User: The target is a bacterial CarD-like/TRCF RNAP-interacting domain-containing protein.

Target sequence: MAREAAVTVKRARFKVGDSIFYPSAGVGIIKAVEDVITGGHFEACYVISFPDAKMVIKLPKTNIEKNGIRPLLDSRKLKELFKILSSKSRRRATTGNWTERCKQLERKINSGSHLELGEVVRDLARWKKQSGLSFEESMLFETACGYLVREVAAVQGIHHDVARDRIYGFIGLRS

Starting minibinder sequence: MKKEDLELEIKIYRNSKGEIVGAKAIDDEDDPVIIEFENEDSEEEKIRKIRKVIRHFIRFKRERNQ

Backbone model:
Amino acid sequence: MAREAAVTVKRARFKVGDSIFYPSAGVGIIKAVEDVITGGHFEACYVISFPDAKMVIKLPKTNIEKNGIRPLLDSRKLKELFKILSSKSRRRATTGNWTERCKQLERKINSGSHLELGEVVRDLARWKKQSGLSFEESMLFETACGYLVREVAAVQGIHHDVARDRIYGFIGLRS
Amino acid sequence: MKKEDLELEIKIYRNSKGEIVGAKAIDDEDDPVIIEFENEDSEEEKIRKIRKVIRHFIRFKRERNQ
Repeated sequence: MAREAAVTVKRARFKVGDSIFYPSAGVGIIKAVEDVITGGHFEACYVISFPDAKMVIKLPKTNIEKNGIRPLLDSRKLKELFKILSSKSRRRATTGNWTERCKQLERKINSGSHLELGEVVRDLARWKKQSGLSFEESMLFETACGYLVREVAAVQGIHHDVARDRIYGFIGLRS
Repeated sequence: MKKEDLELEIKIYRNSKGEIVGAKAIDDEDDPVIIEFENEDSEEEKIRKIRKVIRHFIRFKRERNQ
């Protein structure tokens, strides 16, 4: 009885060599765990290399989930992402103020959820084609689309240009 | 002192040539994020990347927790 619940919860551990997604930096690879001085004491940190961004991020192992870090998509989640990208976009909101709408889009982009990220890319792509995007919406689209392109490229082992074309096929399929 | 404080302490690290090699930020819960560069990006590009990571780090924690 208790065993079944424990098995379903054990997804969050990361090991050296694992690839991960960090919303502000894209696809990273855990290179090491190092003790780093933080606030006056040593703390075990993941050392995560982001080759495309040419940087390394170190953060405590206990902060992984607080930062929205997740494993790369498996094949099932990738299919879910593509279905979202192909699906009908939401109506562009005309209620509420523009600042809150942009904050909500940004929250979705930074949530760590591939479904929410896909919804943002889908919606912004369709609105762009219909009536264009504001400057801020264009920046959000570029950010969100870039994250998806990098992850799809890494998961499918394809060049970024090929991944971009594939994603653009899905988001343009409904026009 | 550099910390005027409110929510975040940020330090920028430079090599002997004056080039940015990394940054460290510590939030109000003493949770750090440390960034290190392995490239010859311009100073402007490195600052942009630092700001992006730090802004996300703060926003993600606060907005998820609210």

All structures and binding effects here are computed estimates, which only experiments could confirm.

Are the binder replacements Y13F and E38F together likely to make it stickier toward the target?

Advisor: Yes, likely stickier. In a binder loop, E38 makes a backbone hydrogen bond with target K54 and rests against V56. F38 keeps that bond and spreads its ring over target K54, M55 and V56, while binder I35 also gains contact with M55. Position 13, on the first strand, stays off the target either way. Covering a largely nonpolar patch plausibly helps, though the replacements are not tested separately. This mutant becomes the parent sequence.

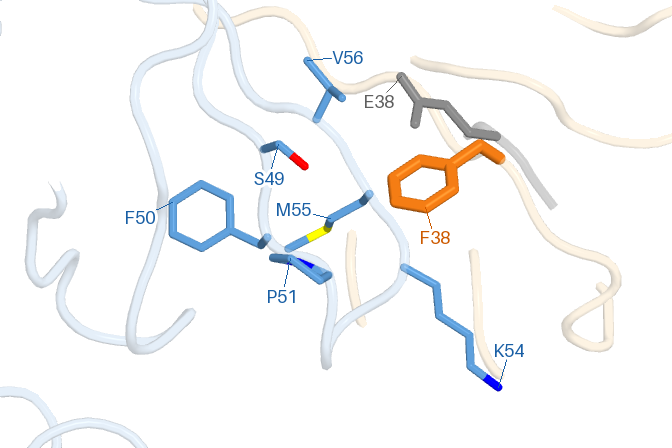
E38F near target K54, M55 and V56, with the old side chain gray, the new one orange and target residues blue. Each close-up shows one of several predicted models, with close polar atoms joined by dashes; some don't hold up in repeat predictions, and the text doesn't count them.

User: Does the P32F mutant hold on to the target more tightly?

Advisor: Seemingly yes, by prediction. On the binder's third strand, P32 touches target T38 and P60. The larger F32 also reaches V36, E43 and C45, suggesting that it fills space proline leaves open. Binder K24 gains a hydrogen bond to target T38, and binder N39 one to the backbone of target K54. P32F is carried forward.

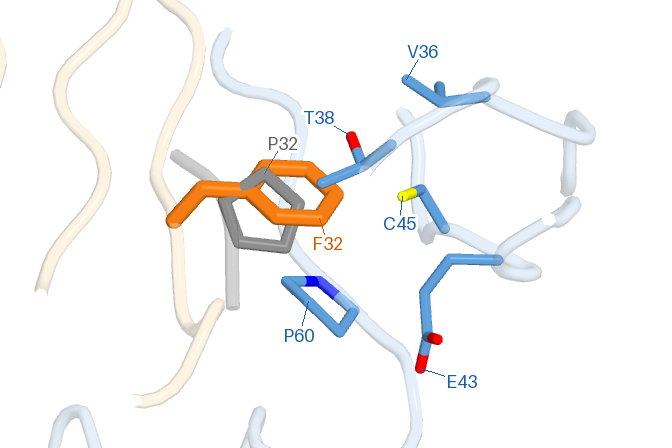
P32F with target V36, T38, E43, C45 and P60.

User: Judge the R64D mutant: does predicted binding drop?

Advisor: No, it holds steady. R64, near the end of the binder's helix, hydrogen-bonds to the backbone of target E65, whereas the short aspartate makes no lasting contact. That exposed bond seems to be worth little. The parent sequence stays as it is.

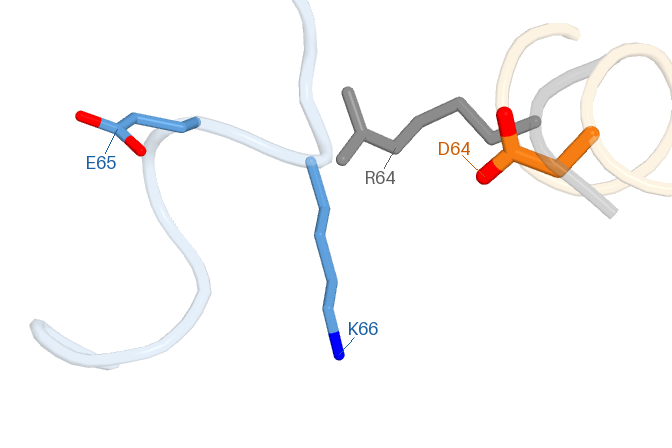
R64D beside target E65 and K66.

User: Assuming a mutant with D31T and F60Y were built, would it beat the parent sequence at binding?

Advisor: Probably not; they are predicted to be even. On the third strand, T31 still touches target N63 but lacks the hydrogen bond D31 makes to it. In the helix, Y60 lies against target K66, N67 and G68 just as F60 does, so the site appears to accept either ring. Binder N39 also loses its bond to target K54. Neither replacement is kept.

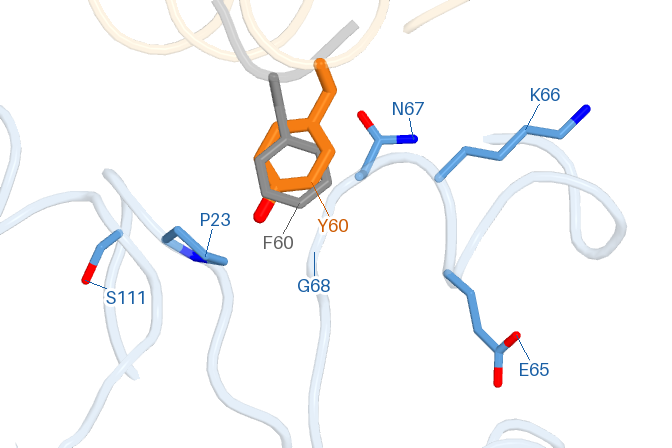
F60Y with target P23, K66, N67, G68 and S111.

User: Good or bad for binding: E63R with R64E?

Advisor: Neither, according to the predictions. Swapping these helix charges removes the salt bridge from binder E63 to target R107, and R63 finds no partner. Meanwhile, position 64 trades its hydrogen bond to target E65 for a salt bridge with K66. The loss and gain may cancel, or both may matter little. The parent sequence is unchanged.

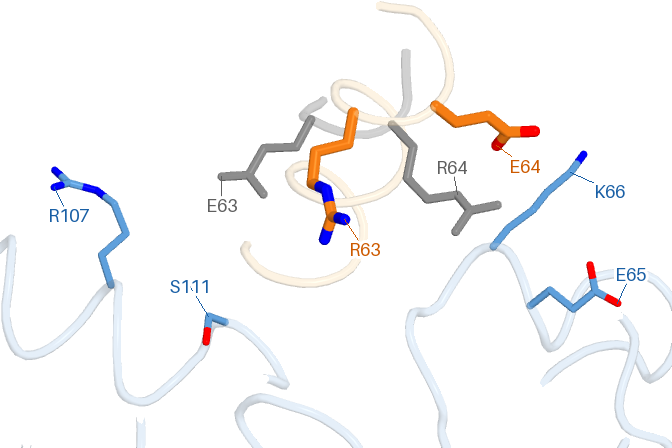
R64E and E63R near target E65, K66, R107 and S111.

User: Are N39S and H56N together likely to make the binder stickier?

Advisor: Yes, likely stickier. In the helix, H56 sits against target Y22, P23 and S24 and hydrogen-bonds to the backbone of N67. The smaller N56 leaves S24 but keeps the rest and adds a hydrogen bond to Y22. In the loop, S39 still touches target K54 without asparagine's bond to its backbone, and binder I34 loses side-chain contact with target K58. The bond to Y22 is a plausible source of the gain, but nothing isolates it. Both replacements join the parent sequence.

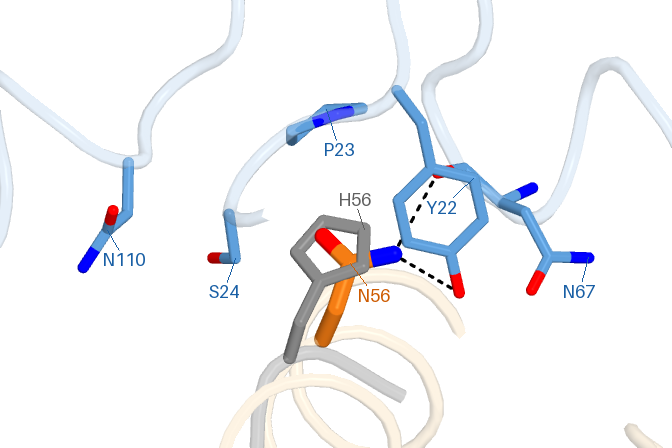
H56N among target Y22, P23, S24, N67 and N110.

User: Does the mutant with K49N and F57L grip the target more tightly?

Advisor: Seemingly not; its modelled grip stays similar. Both positions are in the helix. K49 touches target A53 and M55 and hydrogen-bonds to the A53 backbone, while N49 retains only M55. F57 merely grazes target N67, and L57 loses even that. Elsewhere, binder D31 gains a salt bridge with target K66 and binder R59 meets target S111, perhaps offsetting the losses. The mutant is set aside.

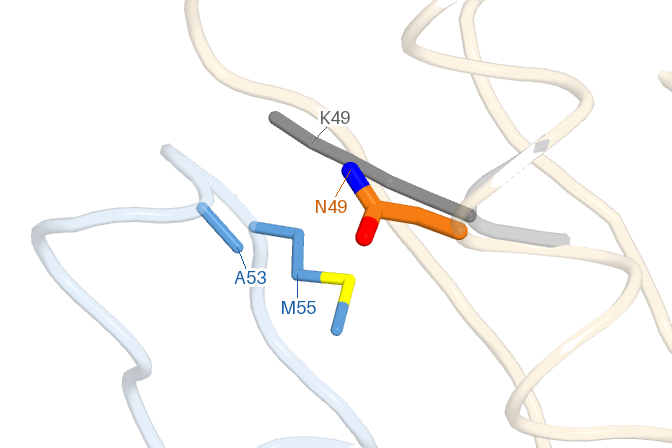
K49N next to target A53 and M55.

User: Judge the R64F mutant: does predicted binding drop?

Advisor: No, it climbs. In the current parent sequence, R64 brings its positive charge close to target K66. F64 instead lies against target E65 and K66, and the contacts from binder D31 to target K66 and binder R59 to target S111 appear again. Acidic residues at 64 bring no gain in earlier mutants, so the benefit may come from a ring covering the hydrocarbon parts of those side chains, beyond simply removing repulsion. R64F is carried forward.

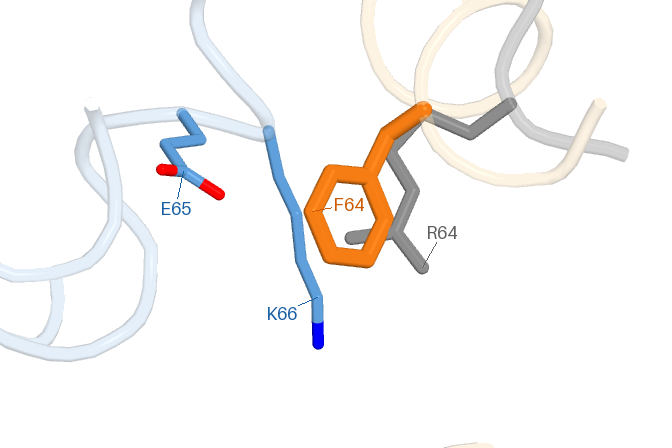
R64F alongside target E65 and K66.

User: If a mutant with E36Y and V53M were built, would it outbind the parent sequence?

Advisor: Probably not; it is expected to fall short. On the third strand, Y36 preserves the backbone hydrogen bond with target V56 and still touches K58, but cannot form glutamate's salt bridge to that lysine. In the helix, V53 nestles against target I57, whereas M53 only brushes Y22. Binder D31 and K49 lose some contact too. Either replacement could be responsible, and neither is kept.

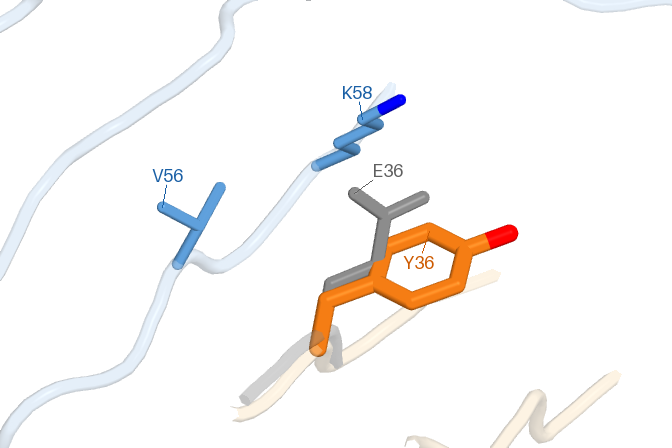
E36Y with target V56 and K58.

User: Is F32E with F60L good or bad for binding?

Advisor: Bad, and by a large predicted margin. E32 hydrogen-bonds to target T38 and still touches P60, but gives up V36, E43 and C45. L60 keeps target P23 and N67 while losing G68 and S111. Hydrogen bonds from binder D31, K52 and N56 to target N63, Y147 and Y22, respectively, also vanish. Removing both rings probably loosens strand and helix at once, so the parent sequence stands.

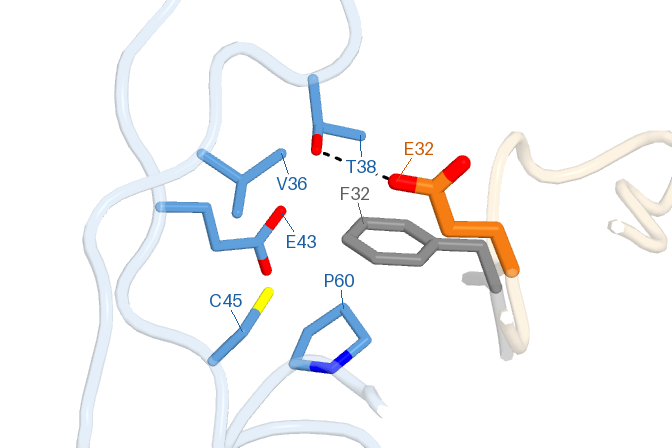
F32E with target V36, T38, E43, C45 and P60.

User: Is F38H likely to make the binder stickier?

Advisor: No, likely unchanged. H38 keeps the loop's backbone bond with target K54 and covers M55 and V56. It loses side-chain contact with K54, and binder R59 drops its bond to target N110, at no evident cost. A flat ring seems sufficient here, even a more polar one. The parent sequence retains F38.

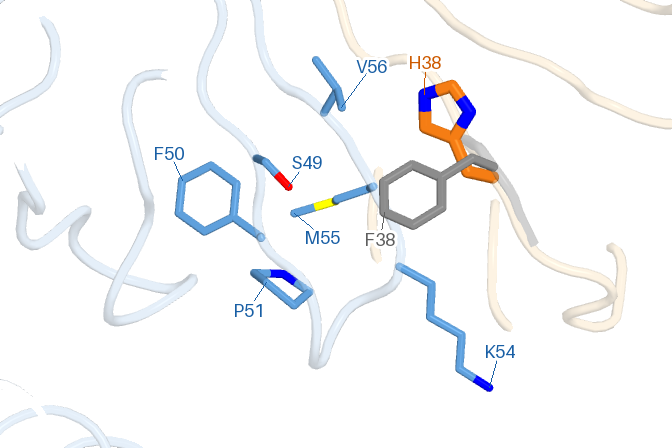
F38H near target K54, M55 and V56.

User: Does the mutant with V33Y and E36W hold the target more tightly?

Advisor: Seemingly not; its predicted grip loosens greatly. Both lie on the third strand. V33 lightly contacts target Y22, I57, K58 and N67, while Y33 meets L59 instead. W36 keeps the backbone bond with target V56 but loses all contact with K58, including the salt bridge. Binder N56 gains contact with target S24. Tyrosine may be too bulky at 33, and the salt bridge may again be missed, but their effects cannot be separated. Both replacements are dropped.

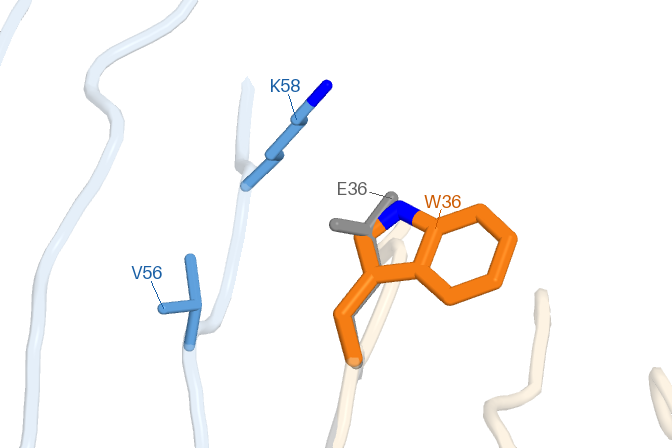
E36W with target V56 and K58.

User: Judge F37W combined with R59A: does predicted binding drop?

Advisor: Yes, it drops. On the third strand, W37 touches target M55 as F37 does, although binder I35 loses its contact there. In the helix, R59 hydrogen-bonds to the backbones of target R107 and N110 and leans on S111, none of which alanine reaches. Losing that long hydrogen-bond donor is a reasonable explanation, though the bulkier tryptophan may contribute. The parent sequence remains.

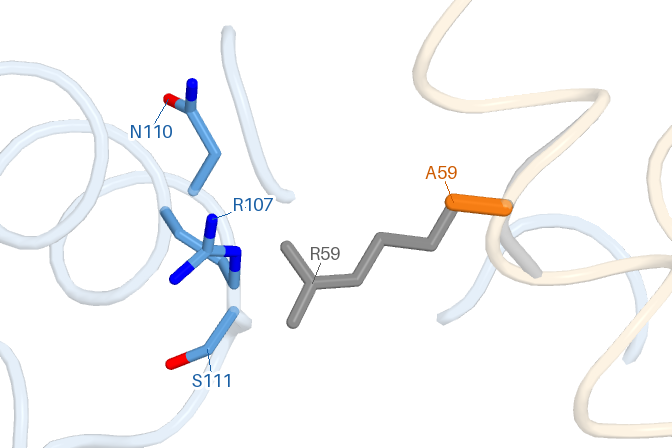
R59A near target R107, N110 and S111.

User: Assuming the I34S mutant were built, would it bind better than the parent sequence?

Advisor: Probably not; it is predicted to be weaker. Both residues make the same backbone hydrogen bond with target K58, so their own contacts do not explain this. Nearby, binder F32 loses target V36 and E43, and binder D31 loses its bond to target N63. Isoleucine favors strand structure and may hold these neighbors in place better than serine. I34 stays.

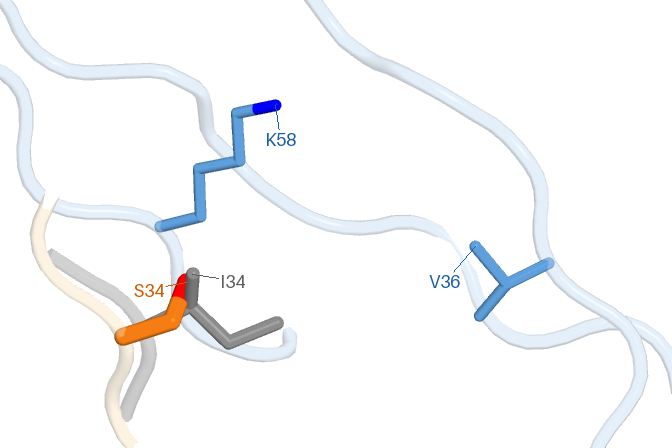
I34S beside target V36 and K58.

User: Good or bad for binding: F32D with F60R?

Advisor: Bad, with a large predicted loss. D32 touches only target T38 and P60, leaving the rest of phenylalanine's patch uncovered. R60 still meets target P23, N67 and G68, adds K66 and hydrogen-bonds to the backbone of S111, but places a positive charge near that lysine. Binder D31, N56 and R59 also lose contacts. An acid at 32 is again suspect, though it never appears without a replacement at 60. Neither is adopted.

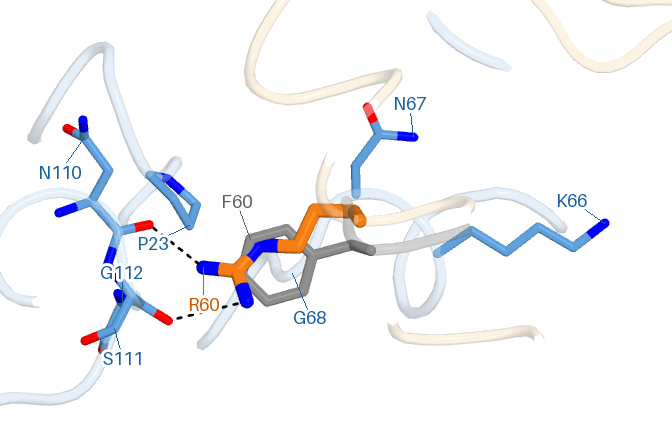
F60R among target P23, K66, N67, G68 and S111.

User: Is F60N alone likely to make the binder stickier?

Advisor: No, likely less sticky. N60 keeps target N67 and G68 but no longer spans to P23 and S111. Binder D31 loses its salt bridge with target K66, and binder K61 its backbone bond there, while binder V53 gains contact with target Y22. This single replacement suggests that the broad ring at 60 matters in its own right. F60 stays.

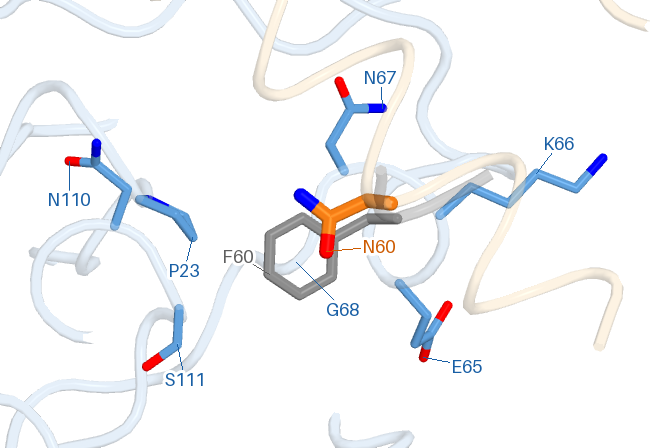
F60N with target P23, K66, N67, G68 and S111.

User: Which design comes out best overall?

Advisor: The parent sequence carrying Y13F, P32F, E38F, N39S, H56N and R64F. It is predicted to bind far better than the start, with a confidently modelled interface.

Final sequence: MKKEDLELEIKIFRNSKGEIVGAKAIDDEDDFVIIEFFSEDSEEEKIRKIRKVIRNFIRFKREFNQ

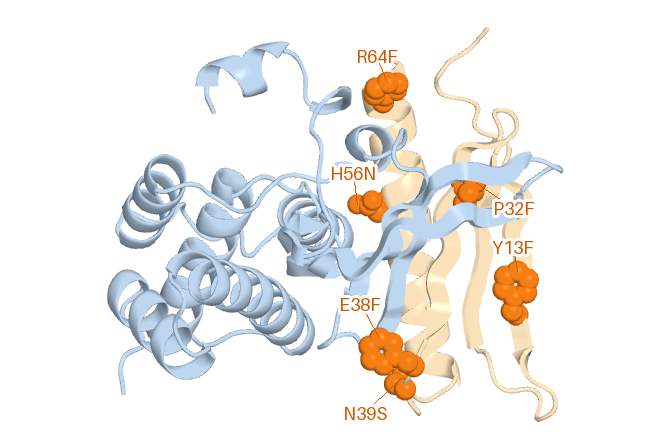
The final complex, with the target pale blue, the binder pale orange and side chains that differ from the start as orange spheres.

User: What does this target want from a binder?

Advisor: The predictions favor a strand and loop paired with the backbone of target K54, V56 and K58, plus a helix lying across the region around Y22 and N67.

They favor rings at several binder positions: phenylalanine at 32 over target V36, C45 and P60; phenylalanine or histidine at 38 over M55 and V56; phenylalanine, or possibly tyrosine, at 60 over P23, N67 and G68; and phenylalanine at 64 against E65 and K66. Binder I34 appears to support the strand.

With less certainty, since the evidence comes from paired replacements, they favor binder E36 opposite target K58, N56 bonding to target Y22 and N67, R59 reaching the backbone of target R107 and N110, and compact valines at 33 and 53.

They disfavor serine at binder position 34 and asparagine at 60, along with mutants that put acids at 32, aromatics at 33 or 36, alanine at 59, or leucine or arginine at 60. Rearranging charges at 63 and 64 brings no predicted gain.